Refining a minibinder against an Arcobacteraceae response regulator

The surface that the binder covered on its target, a DNA-binding response regulator from Arcobacteraceae, was a largely hydrophobic patch of helices and loops with several charged side chains. The 64-residue minibinder met it mainly with its second and third helices. All structures and binding changes here were computed, not measured.

Target sequence: MDILKSLTILYAEDDLVIQESTSRILKMFFKEVFIANNGNEAIETYQRYKPNILMLDYVMPNLDGYQTAKLIREINKKIPIILVSTYTDKDKLLNAIELNLIRYIEKPILYDDLMNVFNSVISSLEENNLLQIKLDEDVFYSFITKKIIKMNEEIFLTKNEILFLELLLSKANLLVSKELIETNVFEEPVDENTIRNMVYRLRKKLDSKIIVTVKDLGYLIKS

Starting binder sequence: SRSSRRRRRRRSEMLVEEIRKMLKEEFGDAWLNFFDLFVEVAKKRGIDPDEALADFMEYLEAYR

A model of the two together, with the target as the first chain:
């Protein structure tokens, strides 16, 4: 359950009453809930915010949930997709299998459905390596637990180390300036020794040379 | 400035039991189990009990 608080979900639903009530429930479990009113908005929102999970109502005006899932599967074969409907029939179940959806759920979404969805999502993310990224030989980072994994050991990071590492990863092989680090990690200007000490500590935890100093300019991470 | 947080907590706990009773009698175990999960998560996340209960009741009403 706590791992879900690190995940973002896109929820597409055209009924505004159901949309608002359900999104309030989802916000209890997920880090953030992005809302779409129809399939076209869902695709735009997916591309803009890159959520970890999609939950799509089957019946929506214009582009429905099945067609939306089909289009997203052309772009992303791995993202967990859940379809939700007020009524289930054989054709809808067959469509879910065809699209390799995680789950097809009848509304309302209740305890058993939530537990099954969450377990299926976590399993899917693990199987597709979406919970971890390989940083170097035998060195991994979990976007969910926010830890470095070396061999059989989990290594804790400070908040600033997490923000810095994720900033570097978002711009892999590209320069991250000192100004960007100050803005995104510290939220204020800091002296250069503060940044250098943080980088030193992170390098020791990684025990790897993947973080490169670009003299007088900043840092980058090699992918 | 009295212990208003203590009074609110006690009132919220009473309301939780009233809602649980209503769910058990009128809606069934699926809704009751979901409510119990929802309350537990809200407590763990430090969410205002009155706000959490209101959010749950709106969800229930959306499906009637």
């Amino acid at each position: 359950m706590d791992i879900l608080k690190s995940l973002t979900i896109l929820y597409a639903e055209d009924d505004l009453v159901i949309q608002e009530s359900t999104s309030r429930i989802l916000k209890m479990f997920f880090k953030e809930v992005f809302i779409a009113n129809n399939g076209n908005e869902a695709i735009e929102t997916y591309q803009r915010y890159k959520p970890n999970i999609l939950m799509l109502d089957y019946v929506m005006p214009n582009l429905d949930g099945y067609q939306t899932a089909k289009l997203i599967r052309e772009i992303n074969k791995k993202i967990p997709i859940i379809l939700v409907s007020t009524y289930t029939d054989k054709d809808k179940l067959l469509n879910a299998i065809e699209l390799n959806l995680i789950r097809y759920i009848e509304k309302p979404i209740l305890y058993d459905d939530l537990m099954n969805v969450f377990n299926s999502v976590i399993s899917s993310l693990e199987e597709n390596n979406l919970l971890q990224i390989k940083l170097d030989e035998d060195v991994f980072y979990s976007f969910i637990t926010k830890k470095i994994i070396k061999m059989n050991e989990e290594i804790f990071l400070t908040k600033n180390e997490i923000l810095f590492l994720e900033l570097l990863l978002s711009k892999a092989n590209l320069l991250v300036s000192k100004e960007l680090i100050e803005t995104n990690v510290f939220e204020e200007p800091v002296d250069e020794n503060t940044i250098r000490n943080m980088v030193y500590r992170l390098r020791k935890k990684l025990d790897s040379k993947i973080i490169v100093t670009v003299k007088d300019l900043g840092y980058l991470i090699k992918s | 400035s009295r212990s208003s947080r203590r009074r609110r907590r006690r009132r919220s706990e009473m309301l939780v039991e009233e809602i649980r009773k209503m769910l058990k009698e009128e809606f069934g175990d699926a809704w009751l189990n979901f409510f119990d999960l929802f309350v537990e998560v809200a407590k763990k996340r430090g969410i205002d009990p009155d706000e959490a209960l209101a959010d749950f009741m709106e969800y229930l009403e959306a499906y009637r």

Each round mutated the parent sequence, meaning the best binder up to that point.

Round 1 put glutamine in place of Ala30, and the modelled interface improved greatly. In the second helix, alanine had only grazed the target's Leu110 and Tyr111. Glutamine rested against Leu110 and Asp112 and hydrogen-bonded to both the backbone and side chain of that aspartate. Its reach and polar tip probably explained the gain, and it was kept.

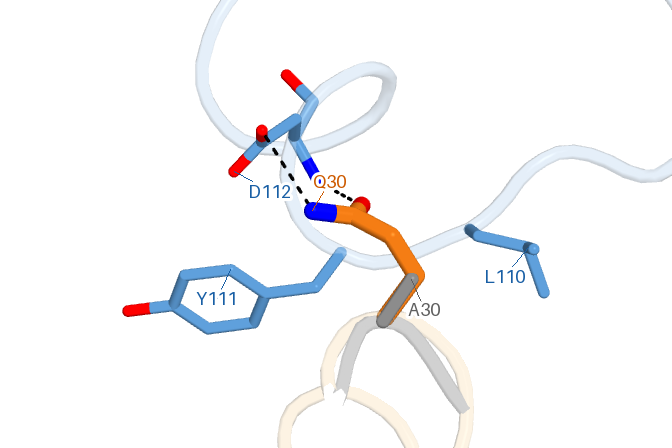
Glutamine (orange) in place of Ala30 (gray), with target Leu110, Tyr111 and Asp112 (blue). Dashes in these pictures mark polar contacts in a single prediction; the discussion ignores those that don't recur across predictions.

Round 2 combined threonine in place of Glu58 with leucine in place of Tyr63, giving a far poorer predicted binder. In the third helix, Glu58 had formed a salt bridge with target Arg24, while Tyr63 had touched target Ile18, Lys107 and Pro108. The variant could not be placed reliably, and neither mutation could be blamed alone. Both were dropped.

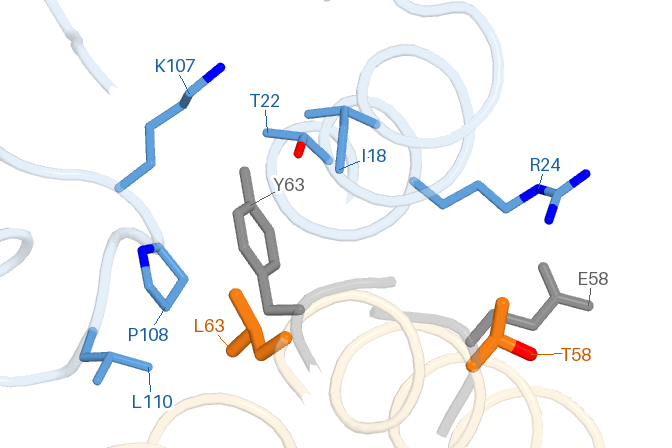
Threonine at 58 and leucine at 63, overlaid near target Ile18, Arg24 and Pro108.

In round 3, histidine in place of Gln30 and lysine in place of Tyr63 were predicted to impair binding severely. The pair removed both the amide bonded to target Asp112 and the ring against target Pro108. With no dependable bound arrangement to separate these losses, both mutations were discarded.

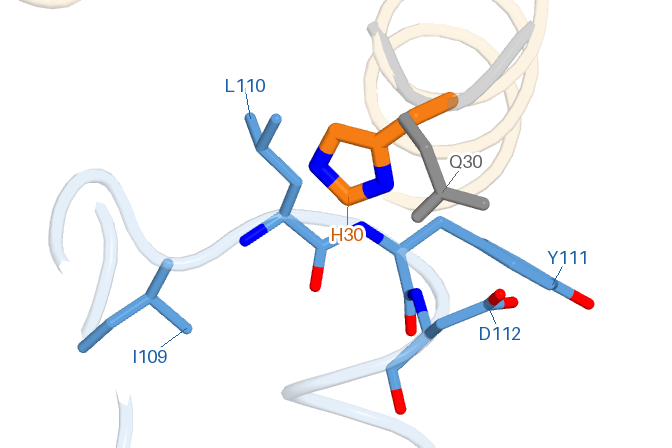
Histidine in place of Gln30, overlaid near target Leu110 and Asp112.

Round 4 tried lysine in place of Met14, with a neutral predicted effect. Neither side chain at this first-helix position made a lasting contact with the target, and the parent sequence stood.

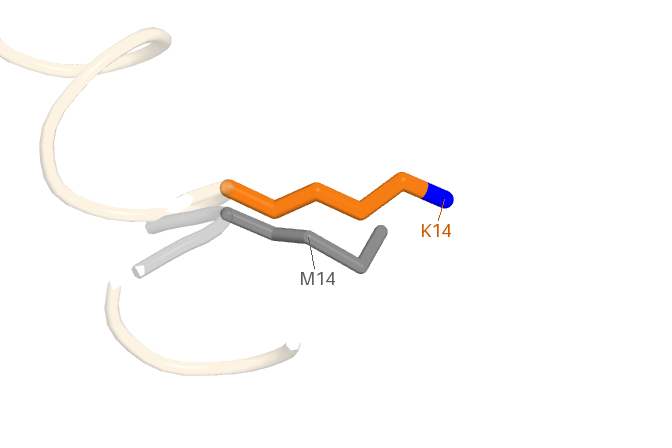
Lysine in place of Met14, with no target residue nearby.

Round 5 put leucine in place of Phe34 and yielded a better predicted binder. Phenylalanine, in the second helix, had contacted target Ile25, Tyr111 and Leu114, whereas leucine met Leu110 and Tyr111. A salt bridge also appeared between binder Lys44 and target Asp2. The smaller hydrophobic side chain may have let the helix settle more comfortably, and it was carried forward.

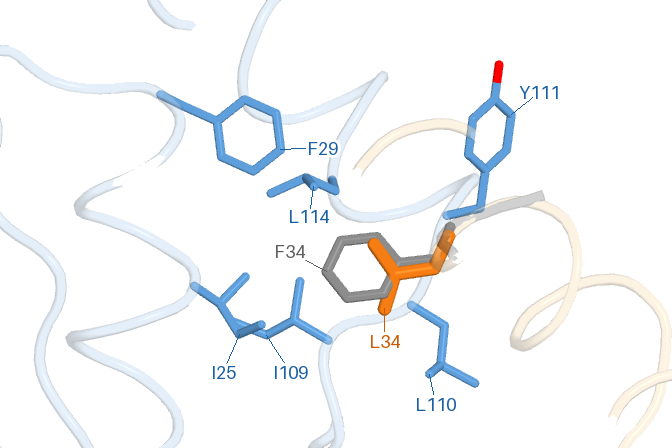
Leucine in place of Phe34, with target Ile25, Leu110, Tyr111 and Leu114.

With valine in place of Trp31 and tyrosine in place of Val41 in round 6, the modelled interface deteriorated sharply. Trp31 had lain against target Pro108 and Leu110, and Val41 against target Met28 and Phe29. No credible complex emerged, and the pair was rejected. Lost coverage at the first site or crowding at the second could have been responsible.

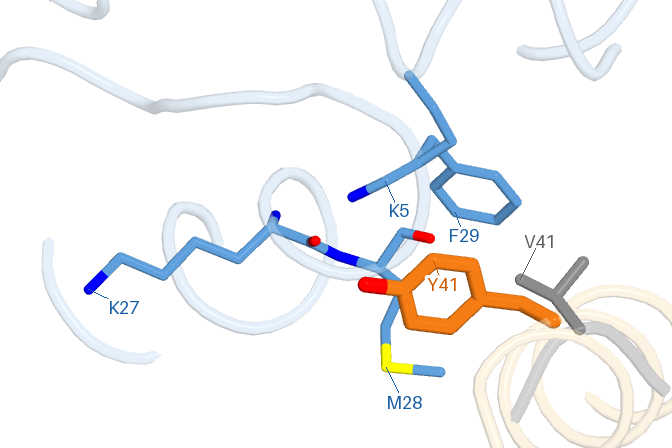
Tyrosine in place of Val41, overlaid near target Met28 and Phe29.

Round 7 tested threonine in place of Tyr59, and the predicted effect was strongly negative. This third-helix tyrosine had covered target Ser21, Thr22 and Ile25 while hydrogen-bonding to the backbone of target Ile109. Threonine was probably too short to do both jobs. The binder's placement became uncertain, and tyrosine stayed.

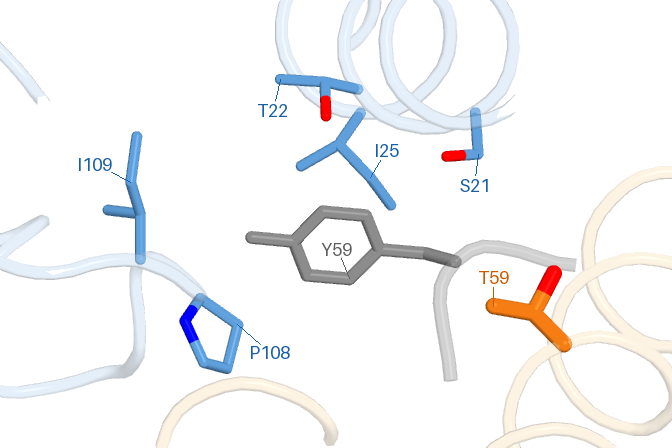
Threonine in place of Tyr59, overlaid near target Ser21, Ile25 and Ile109.

Round 8 paired lysine in place of Asn33 with isoleucine in place of Phe38, which was predicted to improve binding. Both second-helix positions kept their partners: target Tyr111 for position 33, and target Ile25 and Met28 for position 38. The contacts therefore did not explain the gain or show which mutation supplied it. Both entered the parent sequence.

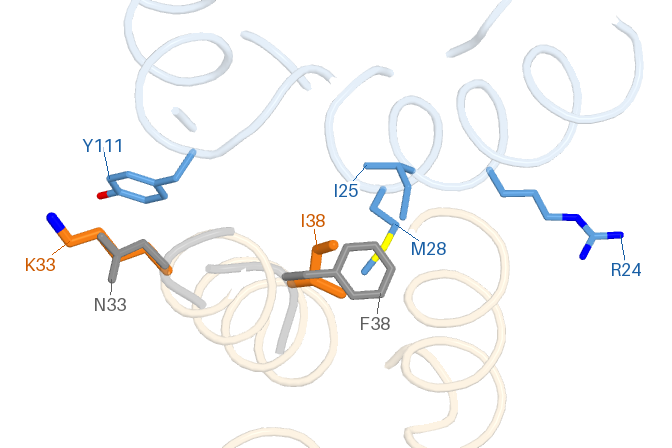
Lysine at 33 and isoleucine at 38, with target Ile25, Met28 and Tyr111.

In round 9, tyrosine in place of Leu37 and phenylalanine in place of Tyr63 left predicted binding about the same. Tyr37 retained target Phe29 and Tyr111 and added Met115, but binder Val41 lost target Met28. Phe63 preserved the old ring's contacts. Neither mutation was adopted.

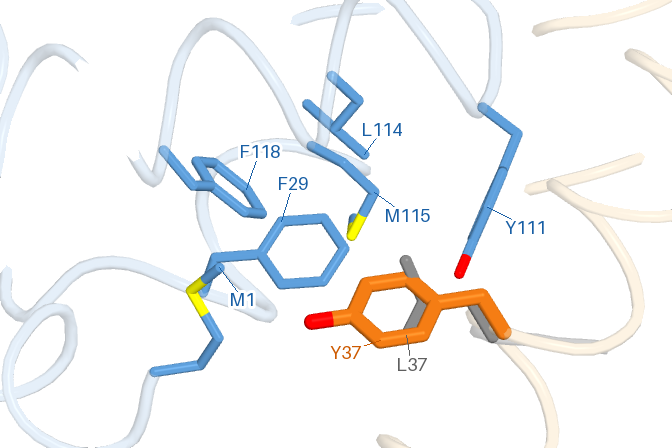
Tyrosine in place of Leu37, with target Phe29, Tyr111 and Met115.

Round 10 put phenylalanine in place of Ile47, and the modelled interface held level. Either side chain at this loop position touched target Met28, while binder Asp55 lost its salt bridge to target Arg24. The extra bulk brought no evident advantage and was not kept.

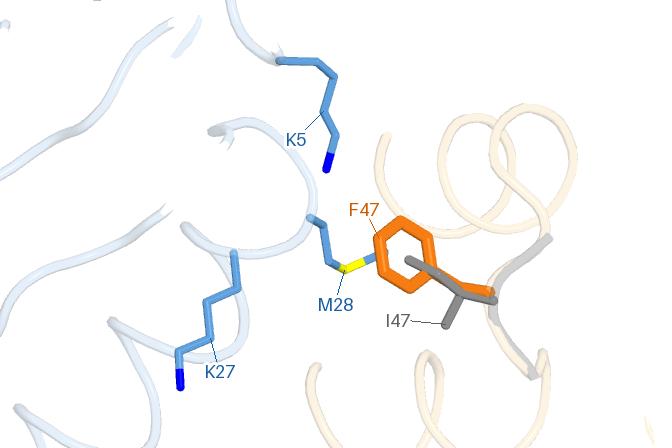
Phenylalanine in place of Ile47, with target Met28.

Round 11, with lysine in place of Leu34, produced a much poorer predicted binder. Leucine had sat against target Leu110 and Tyr111, whereas the variant had no trustworthy placement. The cost of burying a charge among hydrophobic side chains was a likely cause. Leucine remained.

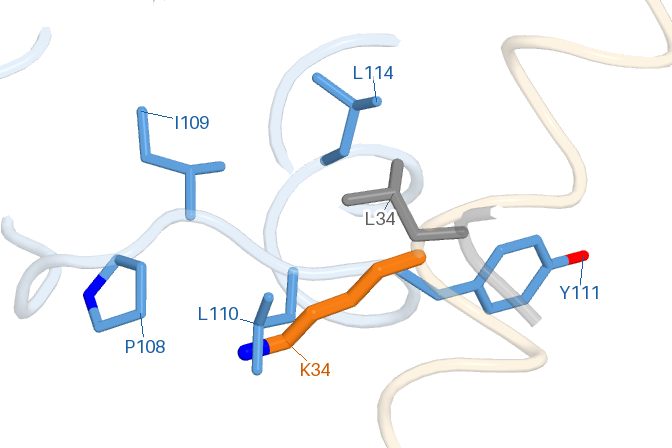
Lysine in place of Leu34, overlaid near target Leu110 and Tyr111.

Round 12 tried tyrosine in place of Leu37 alone, and the predicted effect was neutral. The ring reached beyond target Phe29 and Tyr111 to Leu114 and Met115, and binder Ala62 met target Ile18. However, binder Val41 again lost target Met28, possibly offsetting those gains. Touching more of the target was not enough to displace the parent sequence.

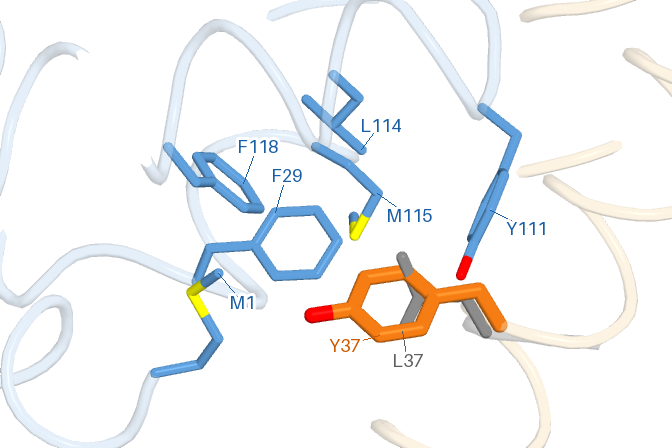
Tyrosine in place of Leu37, with target Phe29, Tyr111, Leu114 and Met115.

In round 13, isoleucine in place of Val41 gave a comparable predicted binder. The slightly larger branched side chain still met target Met28 and Phe29, and binder Asp55 gained contact with Met28. This conservative mutation seemed tolerated but was not retained.

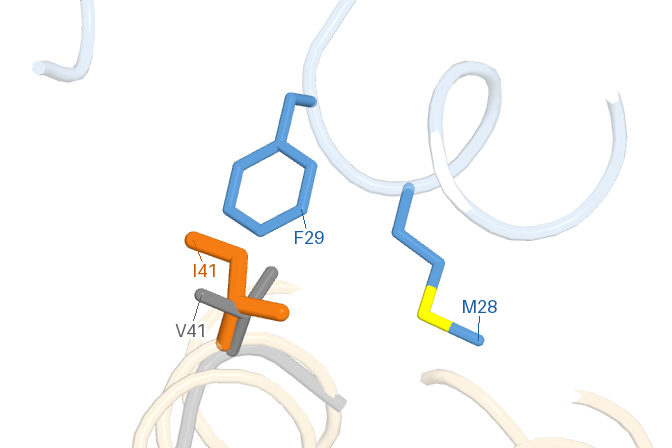
Isoleucine in place of Val41, with target Met28 and Phe29.

Round 14 brought glycine in place of Arg5 and aspartate in place of Glu58, with little predicted change in binding. Binder position 5 had no consistent target contact before or after. Asp58 lay against target Arg24 and preserved the salt bridge, suggesting that either acidic side chain could serve. The parent sequence was unchanged.

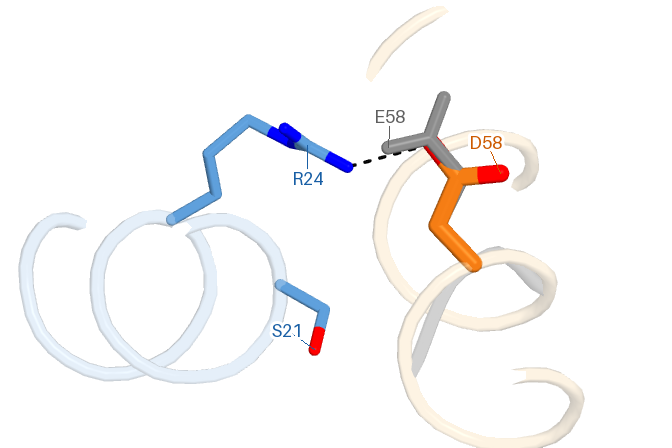
Aspartate in place of Glu58, with target Ser21 and Arg24.

Round 15 isolated phenylalanine in place of Tyr63, and the modelled interface was about as good as before. Contacts with target Ile18, Lys107 and Pro108 all survived, so the hydroxyl appeared dispensable, although tyrosine stayed in the parent sequence.

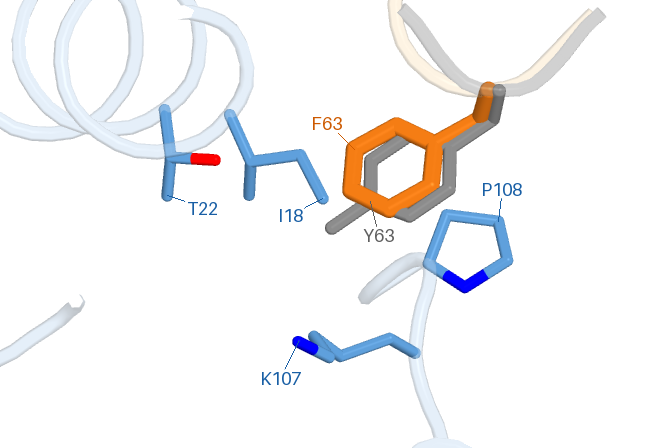
Phenylalanine in place of Tyr63, with target Ile18, Lys107 and Pro108.

In round 16, isoleucine in place of Tyr63 was predicted to impair binding greatly. It kept target Pro108 but lost Ile18 and Lys107, and binder Trp31 also parted from Pro108. The mutation was rejected. Position 63 seemed to need the reach and flat face of an aromatic ring, which also fitted the poor results of the pairs containing leucine or lysine there.

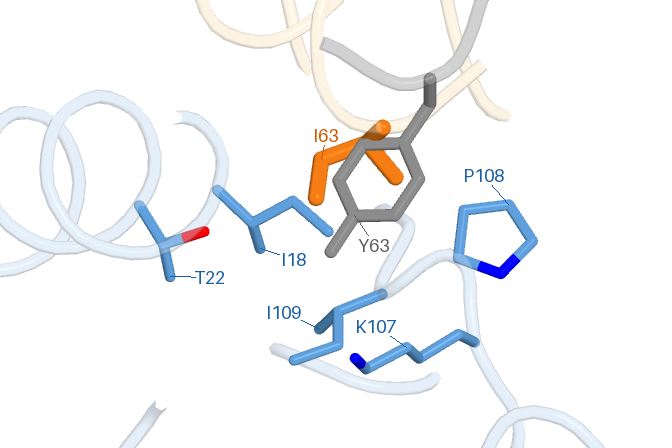
Isoleucine in place of Tyr63, with target Ile18, Lys107 and Pro108.

Round 17 put isoleucine in place of Arg45, and the modelled interface deteriorated severely. Despite their like charges, this second-helix arginine had leaned on target Lys5, and it had hydrogen-bonded to the backbone of target Met28. The variant lacked a reliable bound position and was dropped. Arginine's reach and hydrogen bond probably outweighed any repulsion.

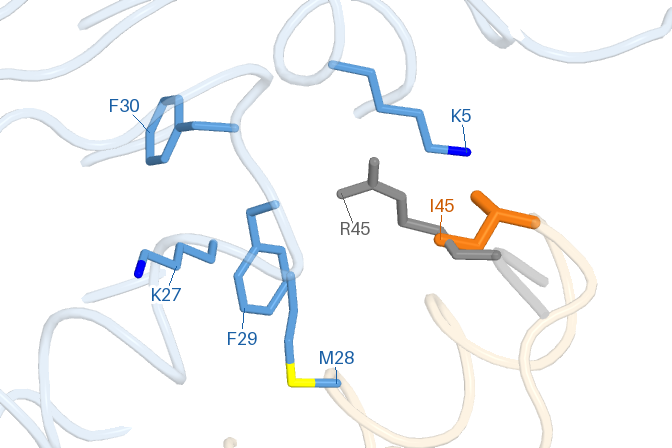
Isoleucine in place of Arg45, overlaid near target Lys5 and Met28.

The best design was the one from round 8, a far better predicted binder than the start. It carried glutamine in place of Ala30, lysine in place of Asn33, leucine in place of Phe34 and isoleucine in place of Phe38.

Final binder sequence: SRSSRRRRRRRSEMLVEEIRKMLKEEFGDQWLKLFDLIVEVAKKRGIDPDEALADFMEYLEAYR

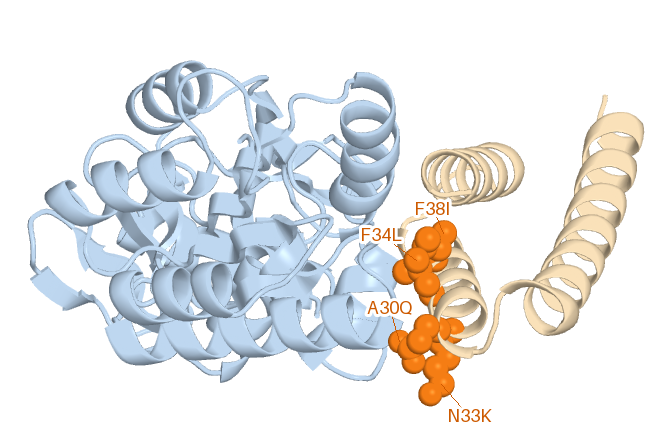
The final complex, with the target pale blue, the binder pale orange and the mutated side chains as orange spheres.

On the binder's second helix, the predictions favored glutamine at 30 for hydrogen bonds to target Asp112, and arginine at 45 for the backbone of target Met28. Between them ran a hydrophobic face of binder Trp31, Leu34, Leu37, Ile38 and Val41, with leucine preferred over phenylalanine at 34. Lys33 and Ile38 were supported only as a pair. On the third helix, the predictions favored tyrosine at 59 and an aromatic ring at 63, and accepted either acidic residue at 58 opposite target Arg24.

The changes to avoid, by these predictions, were lysine at 34, threonine at 59, and isoleucine at 45 or 63, along with shrinking Trp31 while putting a ring at 41. Larger side chains such as tyrosine at 37, isoleucine at 41 or phenylalanine at 47 were tolerated but brought no predicted gain.